The target here is a helix-turn-helix transcriptional regulator from Pseudoalteromonas, possibly a single domain of the full protein. Proteins of this family typically bind DNA.

Target sequence: MNINKDLLGIISTSKGAASIVKRKLDKKGINSSIAAHKIGVNPSTLSRFFNGSDLSISLAAKLSHHFGFDVETLFNLEAQKKAHAAKKLNID

The binder is a nanobody, a single antibody domain that usually meets its target through three loops, CDR1, CDR2 and CDR3. Residues in both proteins are counted straight along the chains shown, not by an antibody numbering scheme.

Starting binder: QVQLQESGGGLVQAGGSLRLSCTYSGQTYIILTAGWFRQAPGKERETVATIVIDDGRTQYADAVKGRFTISRDNAKDTVYLEMNSLKPEDTAVYYCASLSLGGGGKRELNWGQGTQVTVSS

Predicted complex (target, then binder):
Amino acid sequence: MNINKDLLGIISTSKGAASIVKRKLDKKGINSSIAAHKIGVNPSTLSRFFNGSDLSISLAAKLSHHFGFDVETLFNLEAQKKAHAAKKLNID
Amino acid sequence: QVQLQESGGGLVQAGGSLRLSCTYSGQTYIILTAGWFRQAPGKERETVATIVIDDGRTQYADAVKGRFTISRDNAKDTVYLEMNSLKPEDTAVYYCASLSLGGGGKRELNWGQGTQVTVSS
């Protein structure tokens, strides 16, 4: 019917918070090793997040505190990722 | 607040091609989807093409399938519309729009000012 519905109809993202966090850090010149050190996590923890692991409450809080990400926005992105995955499943 | 700037419109002969660009800036928000929309005189604004920014999924209006291609370059914060095999009925003001998440996870819809595309026979 209208333009807003067309945009809203494809609002589920497949990649969630990880892609947005990585893109914003890359634009600031902050690689994942520097980011992990700055927020106080094992580099493998951040690497797993960027490679598809779910966003934990602890990691979201650290990203918010150290880099200013909005926690609600991060978890909205994660919810969209899960919704996209659910819609893609072949359920007969 | 996300700002959108269109460019690339103009006058072209039928059968010709144009490439529209939409650059978004002011990125305190997360852009989720973007699209191109058009409005001919006396008609309602209609969807031309949409794209999901993070994975590149697209949708097209039937009238433009096979002739138009929407794409994005996330490094340049830009969405494109490649318009080929243009017809006089493609004449319209073309608008870029985006849906973003702002503070507190609120969805915001933003529009560009539009760029005129005129296709002469």

How does this starting design sit on the regulator? The model gives no dependable answer: it places the nanobody, but without confidence, so no contact can be trusted. Everything below, structures and outcomes alike, is computed, and nothing has been measured at the bench. Each mutant is built on the best design so far and compared with it.

## Mutant 1: position 99

Leu99 lies in the binder's CDR3. How does the p.Leu99Trp substitution, which swaps a greasy side chain for a large aromatic one, alter the predicted interaction between binder and target?

Result: The interaction is predicted to be essentially unaltered, so the starting design remains the best design so far. Neither leucine nor tryptophan comes with a trustworthy placement, so the contacts cannot say why the extra aromatic surface makes no difference.

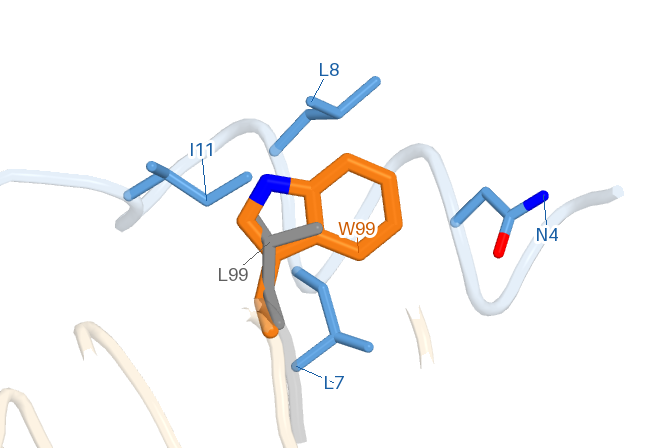
Close-up of p.Leu99Trp, with the old side chain in gray, the new one in orange and the target's Asn4, Leu7, Leu8 and Ile11 in blue. In every panel, a dashed line is a polar contact in that particular model; the description keeps to bonds found in a majority of the models.

## Mutant 2: positions 33, 54 and 105

Is the binder predicted to bind better or worse after p.Thr33Asp in CDR1, p.Asp54Tyr in CDR2 and p.Gly105Leu in CDR3, all made together?

Result: Worse, according to the prediction, and the starting design is kept. The trio adds a charge at 33, removes one at 54 and puts a bulky side chain where glycine had none. The pose is uncertain before and after, so the loss cannot be assigned to any one edit.

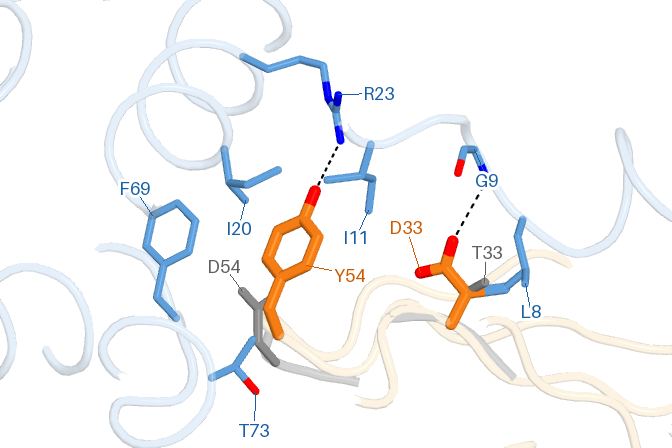
Close-up of p.Asp54Tyr and p.Thr33Asp, the old binder laid onto the new pose, with the target's Leu8, Ile11, Ile20, Arg23 and Thr73 among the residues drawn.

## Mutant 3: positions 51 and 54

Is the variant carrying p.Ile51Trp and p.Asp54Tyr, both in CDR2, predicted to be a weaker or stronger partner for the target?

Result: Weaker, the model predicts, and the starting design stays in place. Here p.Asp54Tyr appears again with a different companion, and again the mutant falls behind. That makes the tyrosine a suspect, no more: it has not been tried alone, and there is still no reliable pose to show what Asp54 does.

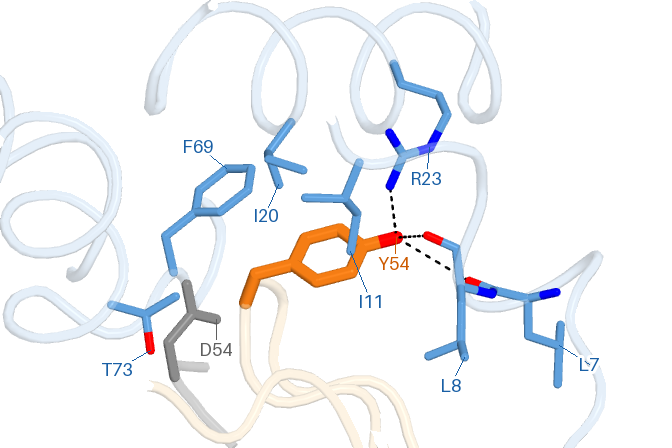
Close-up of p.Asp54Tyr, the old binder laid onto the new pose, with the target's Leu7, Leu8, Ile11, Ile20, Arg23 and Thr73 among the residues drawn.

## Mutant 4: position 103

CDR3 of the binder holds a run of four glycines. Rate p.Gly103Lys, a long, positively charged side chain in the middle of that run: is it positive, negative or null for predicted affinity?

Result: Positive, most likely, by a plain predicted margin, and this mutant becomes the best design so far. A contact can now be read: Lys103 lightly touches Asp70 of the target. The charges are opposite, so attraction between them may contribute, although so slight a contact may not be the whole story.

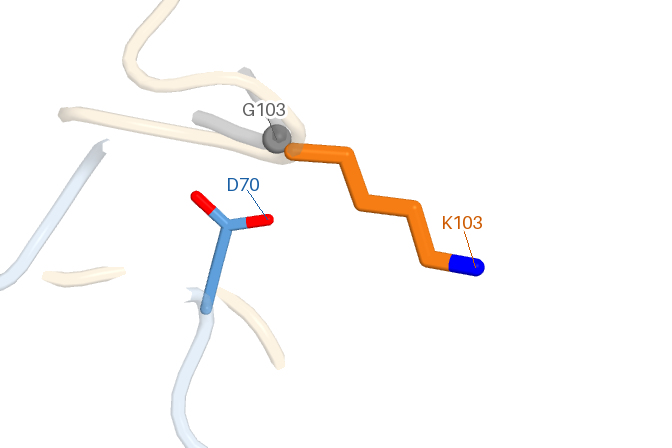
Close-up of p.Gly103Lys and the target's Asp70.

## Mutant 5: positions 35 and 54

In the best design so far, the binder's Asp54 packs on the target's Thr13 and Lys15, and its side chain hydrogen-bonds to the backbone of Ser14 and Lys15. Gly35, in CDR1, has no steady contact. How do p.Gly35Glu and p.Asp54Phe together alter the predicted interaction?

Result: It is predicted to be greatly diminished, and the Lys103 design is kept. The confident placement disappears, and Asp54's contacts go with it. Phenylalanine has no polar group in its side chain to replace those hydrogen bonds, which may be part of the cost, but the new glutamate at 35 could share the blame.

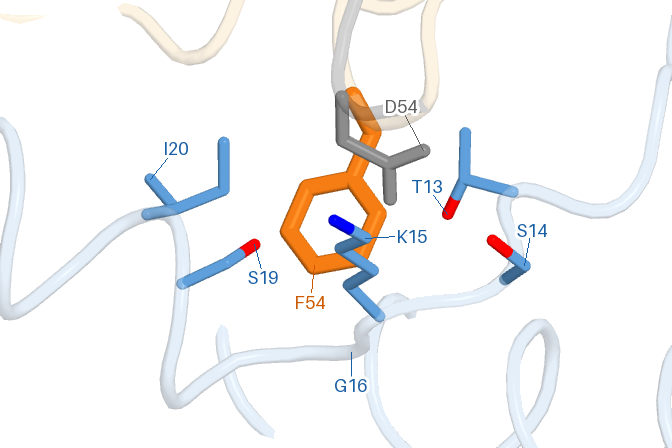
Close-up of p.Asp54Phe, the variant laid onto the earlier design's pose, with the target's Thr13, Ser14, Lys15, Gly16, Ser19 and Ile20.

## Mutant 6: positions 35, 50 and 104

Is the binder predicted to bind better or worse after p.Gly35Trp, p.Thr50Val and p.Gly104Tyr? Beforehand, Gly35 has no steady contact, Thr50 of CDR2 only brushes the target's Leu7, and Gly104 of CDR3 makes a backbone hydrogen bond to Asp70.

Result: Worse, the prediction says, so the Lys103 design continues. The pose is no longer confident, and Gly104's hydrogen bond can no longer be relied on. Two of the edits put large aromatic side chains where glycine stood, and that added bulk may be hard to fit. The three are not separated here.

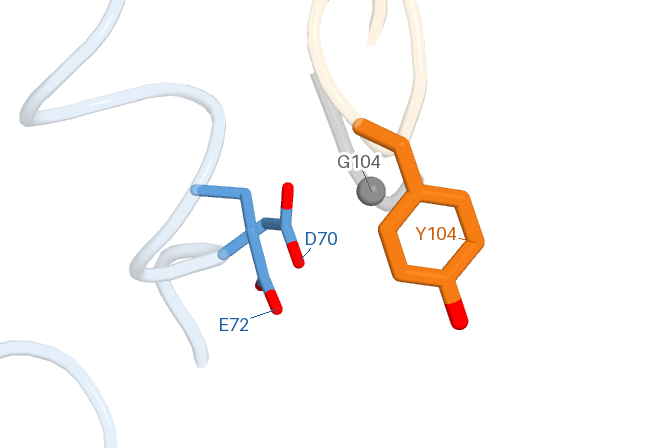
Close-up of p.Gly104Tyr with the target's Asp70 and Glu72.

## Mutant 7: positions 30, 31 and 99

Is the variant with p.Ile30Val and p.Ile31Val in CDR1, plus p.Leu99Ile in CDR3, predicted to be a weaker or stronger partner? All three edits exchange one greasy side chain for another.

Result: Much stronger, by prediction, and it becomes the best design so far. Ile30 packed on the target's Ile20; Val30 packs on Ile20, Thr73 and Leu77. Leu99 only grazed Leu8, whereas Ile99 packs on Leu7 and Leu8. Position 31 has no steady contact either way. Better nonpolar packing at 30 and 99 probably helps, though the edits arrive together and the credit cannot be divided.

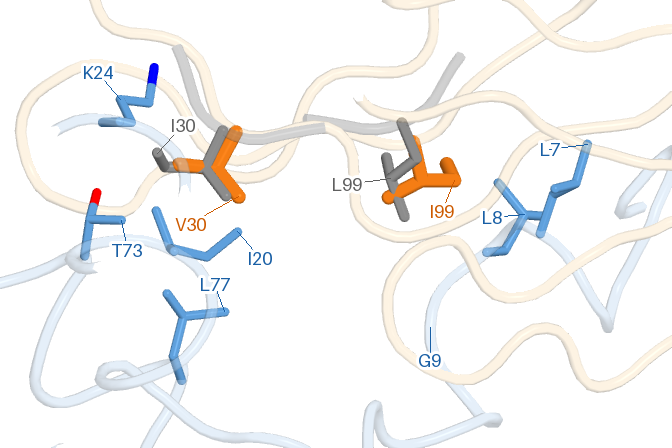
Close-up of p.Ile30Val and p.Leu99Ile, with the target's Leu7, Leu8, Ile20, Thr73 and Leu77 among the residues drawn.

## Mutant 8: positions 57 and 101

The binder's Arg57, in CDR2, packs on the target's His84 and hydrogen-bonds through its side chain to the backbone of Ser12. Leu101, in CDR3, packs on Thr73, Asn76 and Leu77. Rate p.Arg57Asn with p.Leu101Lys: positive, negative or null for predicted affinity?

Result: Strongly negative, most likely, and the previous design stands. The confident pose is lost, along with both sets of contacts. Lysine brings a charge to a spot where leucine had a nonpolar neighbor in Leu77, a plausible source of trouble, but the shorter Asn57 may matter just as much.

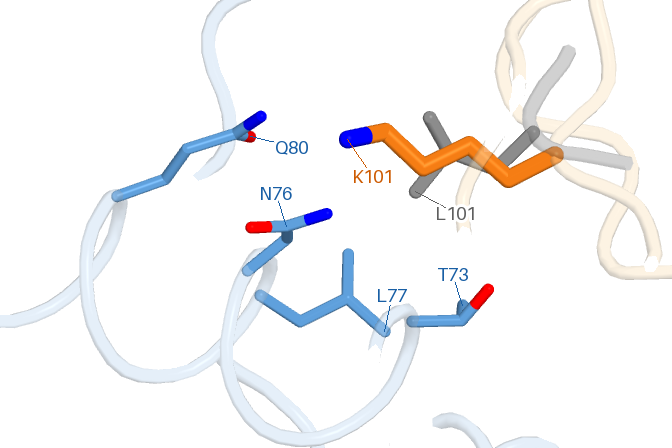
Close-up of p.Leu101Lys with the target's Thr73, Asn76, Leu77 and Gln80.

## Mutant 9: positions 35 and 108

How do p.Gly35His in CDR1 and p.Glu108Ser in CDR3 alter the predicted interaction? Gly35 lightly touches the target's Leu7, and Glu108 has no steady contact.

Result: The interaction is predicted to be plainly enhanced, and this mutant is now the best design so far. Curiously, neither new side chain holds a steady contact. The changes appear elsewhere: the binder's Thr33 now packs on Ile11 and Asp55 on Lys15, while Tyr29 loses a backbone hydrogen bond to Lys24. The contacts do not show how the edits produce this gain.

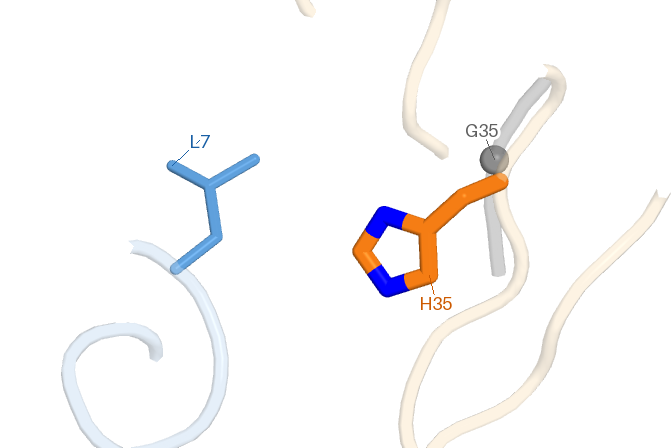
Close-up of p.Gly35His with the target's Leu7.

## Mutant 10: position 32

Leu32, in CDR1, packs on the target's Thr13. Is the binder predicted to bind better or worse after p.Leu32Phe, which offers a larger, aromatic side chain?

Result: Far worse, in the prediction, so Leu32 stays. Yet Phe32 itself touches more of the target: Ile11, Thr13, Leu77 and Gln80. The losses fall in CDR2, where Val52 no longer packs on Thr13, Asp54 loses its hydrogen bond to the backbone of Ser14, and Asp55 leaves Lys15. The larger ring may gain its own contacts at its neighbors' expense.

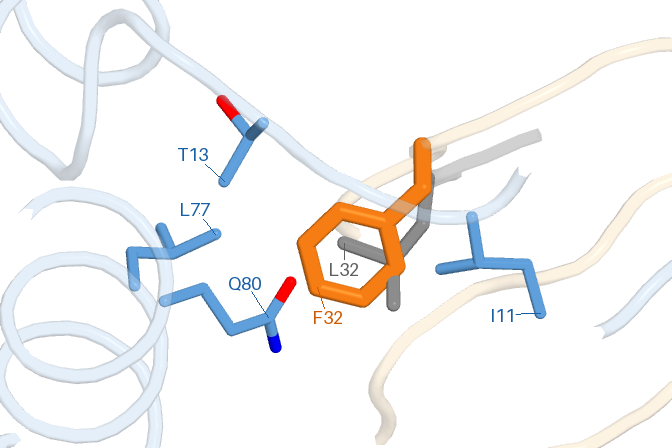
Close-up of p.Leu32Phe with the target's Ile11, Thr13, Leu77 and Gln80.

## Mutant 11: positions 101, 102 and 105

Is the variant with p.Leu101Val, p.Gly102Arg and p.Gly105Asp, all in CDR3, predicted to be a weaker or stronger partner?

Result: Far weaker, the model predicts, and nothing is carried forward. Leu101 packed on Thr73, Asn76 and Leu77; Val101 only skims Thr73. Gly102's backbone hydrogen bond to Thr73 is gone, and Arg102 barely reaches that residue. Asp105 does gain packing on Glu72, Thr73 and Asn76, with hydrogen bonds to Asp70 and Asn76. Valine's smaller size may explain the lost packing at 101, but the overall drop belongs to the trio.

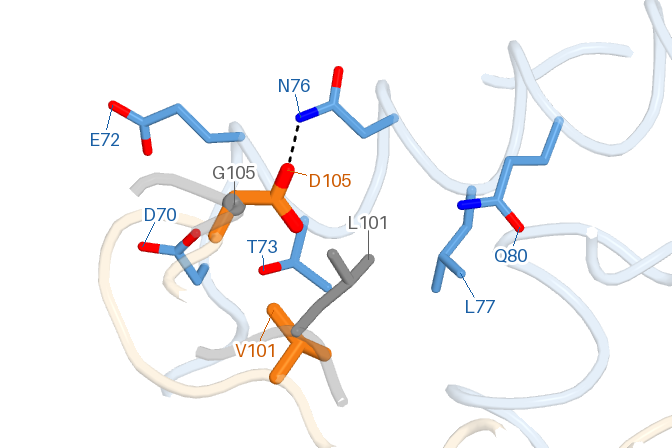
Close-up of p.Gly105Asp and p.Leu101Val with the target's Asp70, Glu72, Thr73, Asn76, Leu77 and Gln80.

## Mutant 12: position 105

Gly105 lightly touches the target's Asp70, Glu72, Thr73 and Asn76. Two of those are acidic. Rate p.Gly105Arg, made alone: positive, negative or null for predicted affinity?

Result: Strongly negative, most likely, and glycine is kept. Arg105 packs on Asn76, and the binder's Arg107 gains a side-chain hydrogen bond to the backbone of Ile11, but Gly104 loses its backbone hydrogen bond to Asp70. Opposite charge nearby is evidently not enough in the model; the sheer size of arginine may disturb this stretch.

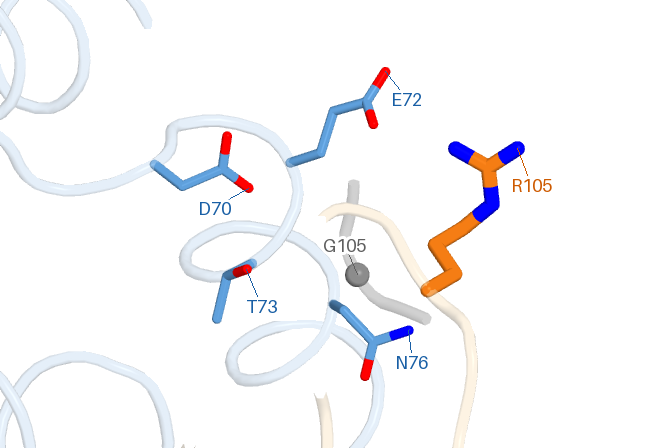
Close-up of p.Gly105Arg with the target's Asp70, Glu72, Thr73 and Asn76.

## Mutant 13: positions 30 and 33

How do p.Val30Gly and p.Thr33Leu, both in CDR1, alter the predicted interaction? Val30 packs on the target's Ile20, Thr73 and Leu77, and Thr33 on Ile11.

Result: It is predicted to be greatly diminished, and the best design so far is unchanged. Gly30 merely grazes Arg23, while Leu33 still packs on Ile11. The whole pose shifts: Tyr29 finds new contacts with Ile20, Phe69 and Asp70, but Leu32, Val52 and Asp54 stop packing on Thr13. Glycine has no side chain with which to replace valine's packing, a likely part of the loss, though p.Thr33Leu is not cleared.

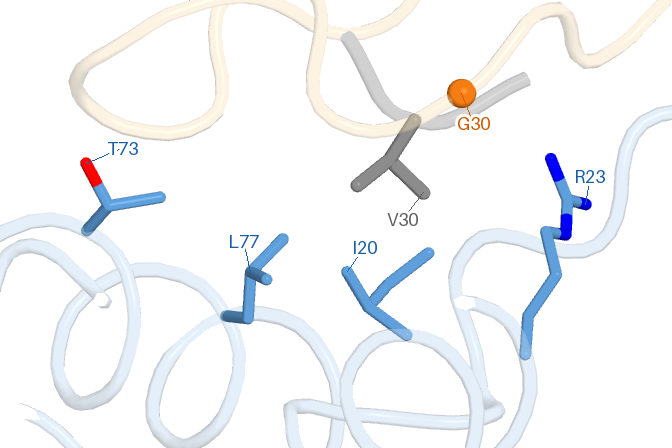
Close-up of p.Val30Gly with the target's Ile20, Arg23, Thr73 and Leu77.

## Mutant 14: positions 28, 32 and 99

Is the binder predicted to bind better or worse after p.Thr28Ser and p.Leu32Met in CDR1, with p.Ile99Gln in CDR3?

Result: Neither; it is predicted to be about the same, so the earlier design is retained. Position 28 has no steady contact before or after, and Met32 packs on Thr13 as Leu32 did. Ile99 packed on Leu8, whereas Gln99 uses its side chain to hydrogen-bond to the backbone of Leu7. One kind of contact may be making up for the other.

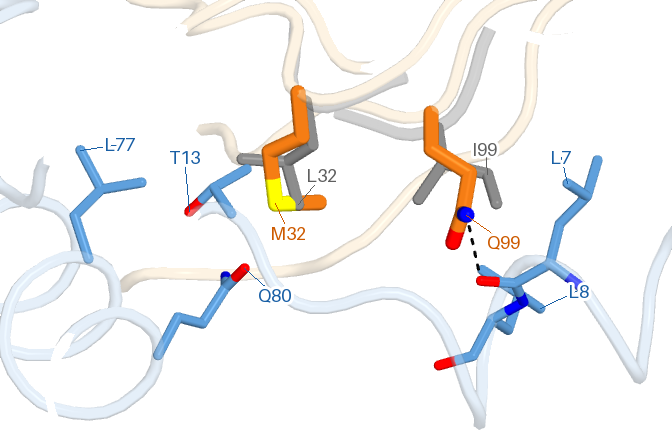
Close-up of p.Leu32Met and p.Ile99Gln with the target's Leu7, Leu8, Thr13, Leu77 and Gln80.

## Mutant 15: position 32

Is the p.Leu32Trp variant, which puts the largest natural side chain where leucine packs on Thr13, predicted to be a weaker or stronger partner?

Result: Much weaker, it is predicted, and Leu32 remains. The model loses its confident pose altogether. Set beside the phenylalanine and methionine mutants, this suggests that bulky aromatic rings fit poorly here, while a slim, flexible side chain is accepted.

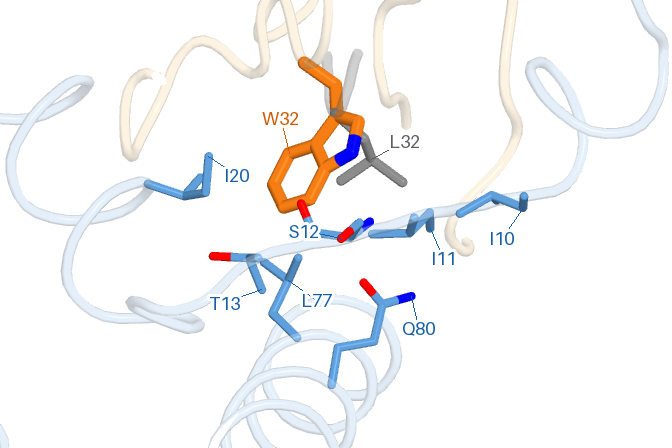
Close-up of p.Leu32Trp, with the target's Ile11, Ser12, Thr13, Ile20, Leu77 and Gln80 among the residues drawn.

## Mutant 16: position 29

Tyr29, in CDR1, only grazes the target's Lys24. Rate p.Tyr29Asp, which trades an aromatic ring for a negative charge: positive, negative or null for predicted affinity?

Result: Null, most likely, and the best design so far keeps its tyrosine. Asp29 has no steady contact, so its charge does not engage Lys24. Elsewhere His35 begins to pack on Leu7 while Asp55 stops packing on Lys15. Little was resting on Tyr29, which may be why little changes.

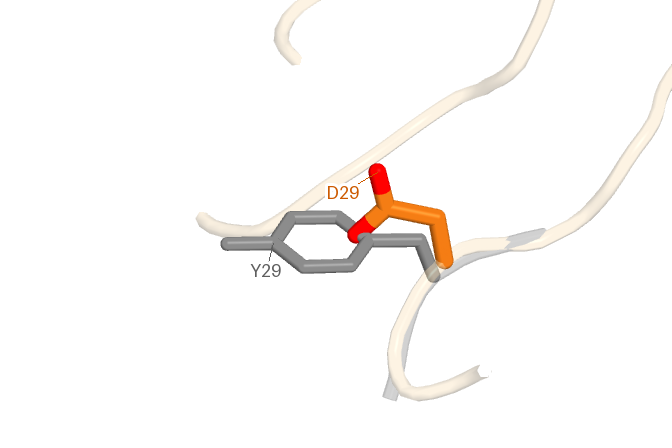
Close-up of p.Tyr29Asp, with no target residue close enough to be drawn.

## What does this target want from a binder?

The overall best is the mutant that introduced p.Gly35His and p.Glu108Ser, which also carries p.Gly103Lys, p.Ile30Val, p.Ile31Val and p.Leu99Ile. It is predicted to be far better than the start, with a confident pose.

Final binder: QVQLQESGGGLVQAGGSLRLSCTYSGQTYVVLTAHWFRQAPGKERETVATIVIDDGRTQYADAVKGRFTISRDNAKDTVYLEMNSLKPEDTAVYYCASISLGKGGKRSLNWGQGTQVTVSS

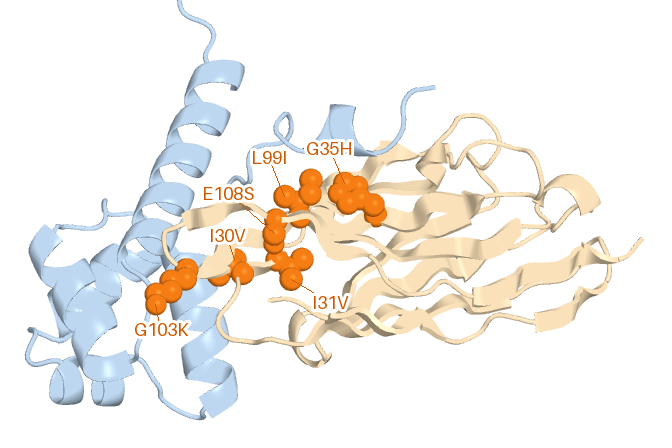
The whole final complex, with the target in pale blue, the binder in pale orange and the side chains that differ from the start shown as orange spheres.

The predictions favor a nonpolar core. Val30 and Leu101 meet the target around Ile20, Thr73 and Leu77, and the two mutants that changed Leu101 fell far behind, though always with companion edits. Position 99 is more forgiving: isoleucine serves well, and glutamine is tolerated in company. Position 32 favors leucine, or probably methionine; phenylalanine and tryptophan, each tried alone, are predicted to be far worse.

CDR2 supplies the polar side. Asp54 and Asp55 meet Ser14 and Lys15, and Arg57 reaches Ser12 and His84. Replacing Asp54 with an aromatic residue accompanied a predicted loss every time, but never alone. The framework helps too, with Asp77 forming a salt bridge to the target's Lys27.

In CDR3, the predictions favor lysine at 103, near Asp70, and glycine at 105, where arginine alone is costly. Keeping Gly102 and Gly104 also looks prudent, since their backbones hydrogen-bond to Thr73 and Asp70, although neither was tested alone. Above all, the modelled results warn against judging an edit by its own new contacts: Phe32 and Arg105 both gained some, and both designs fell far behind.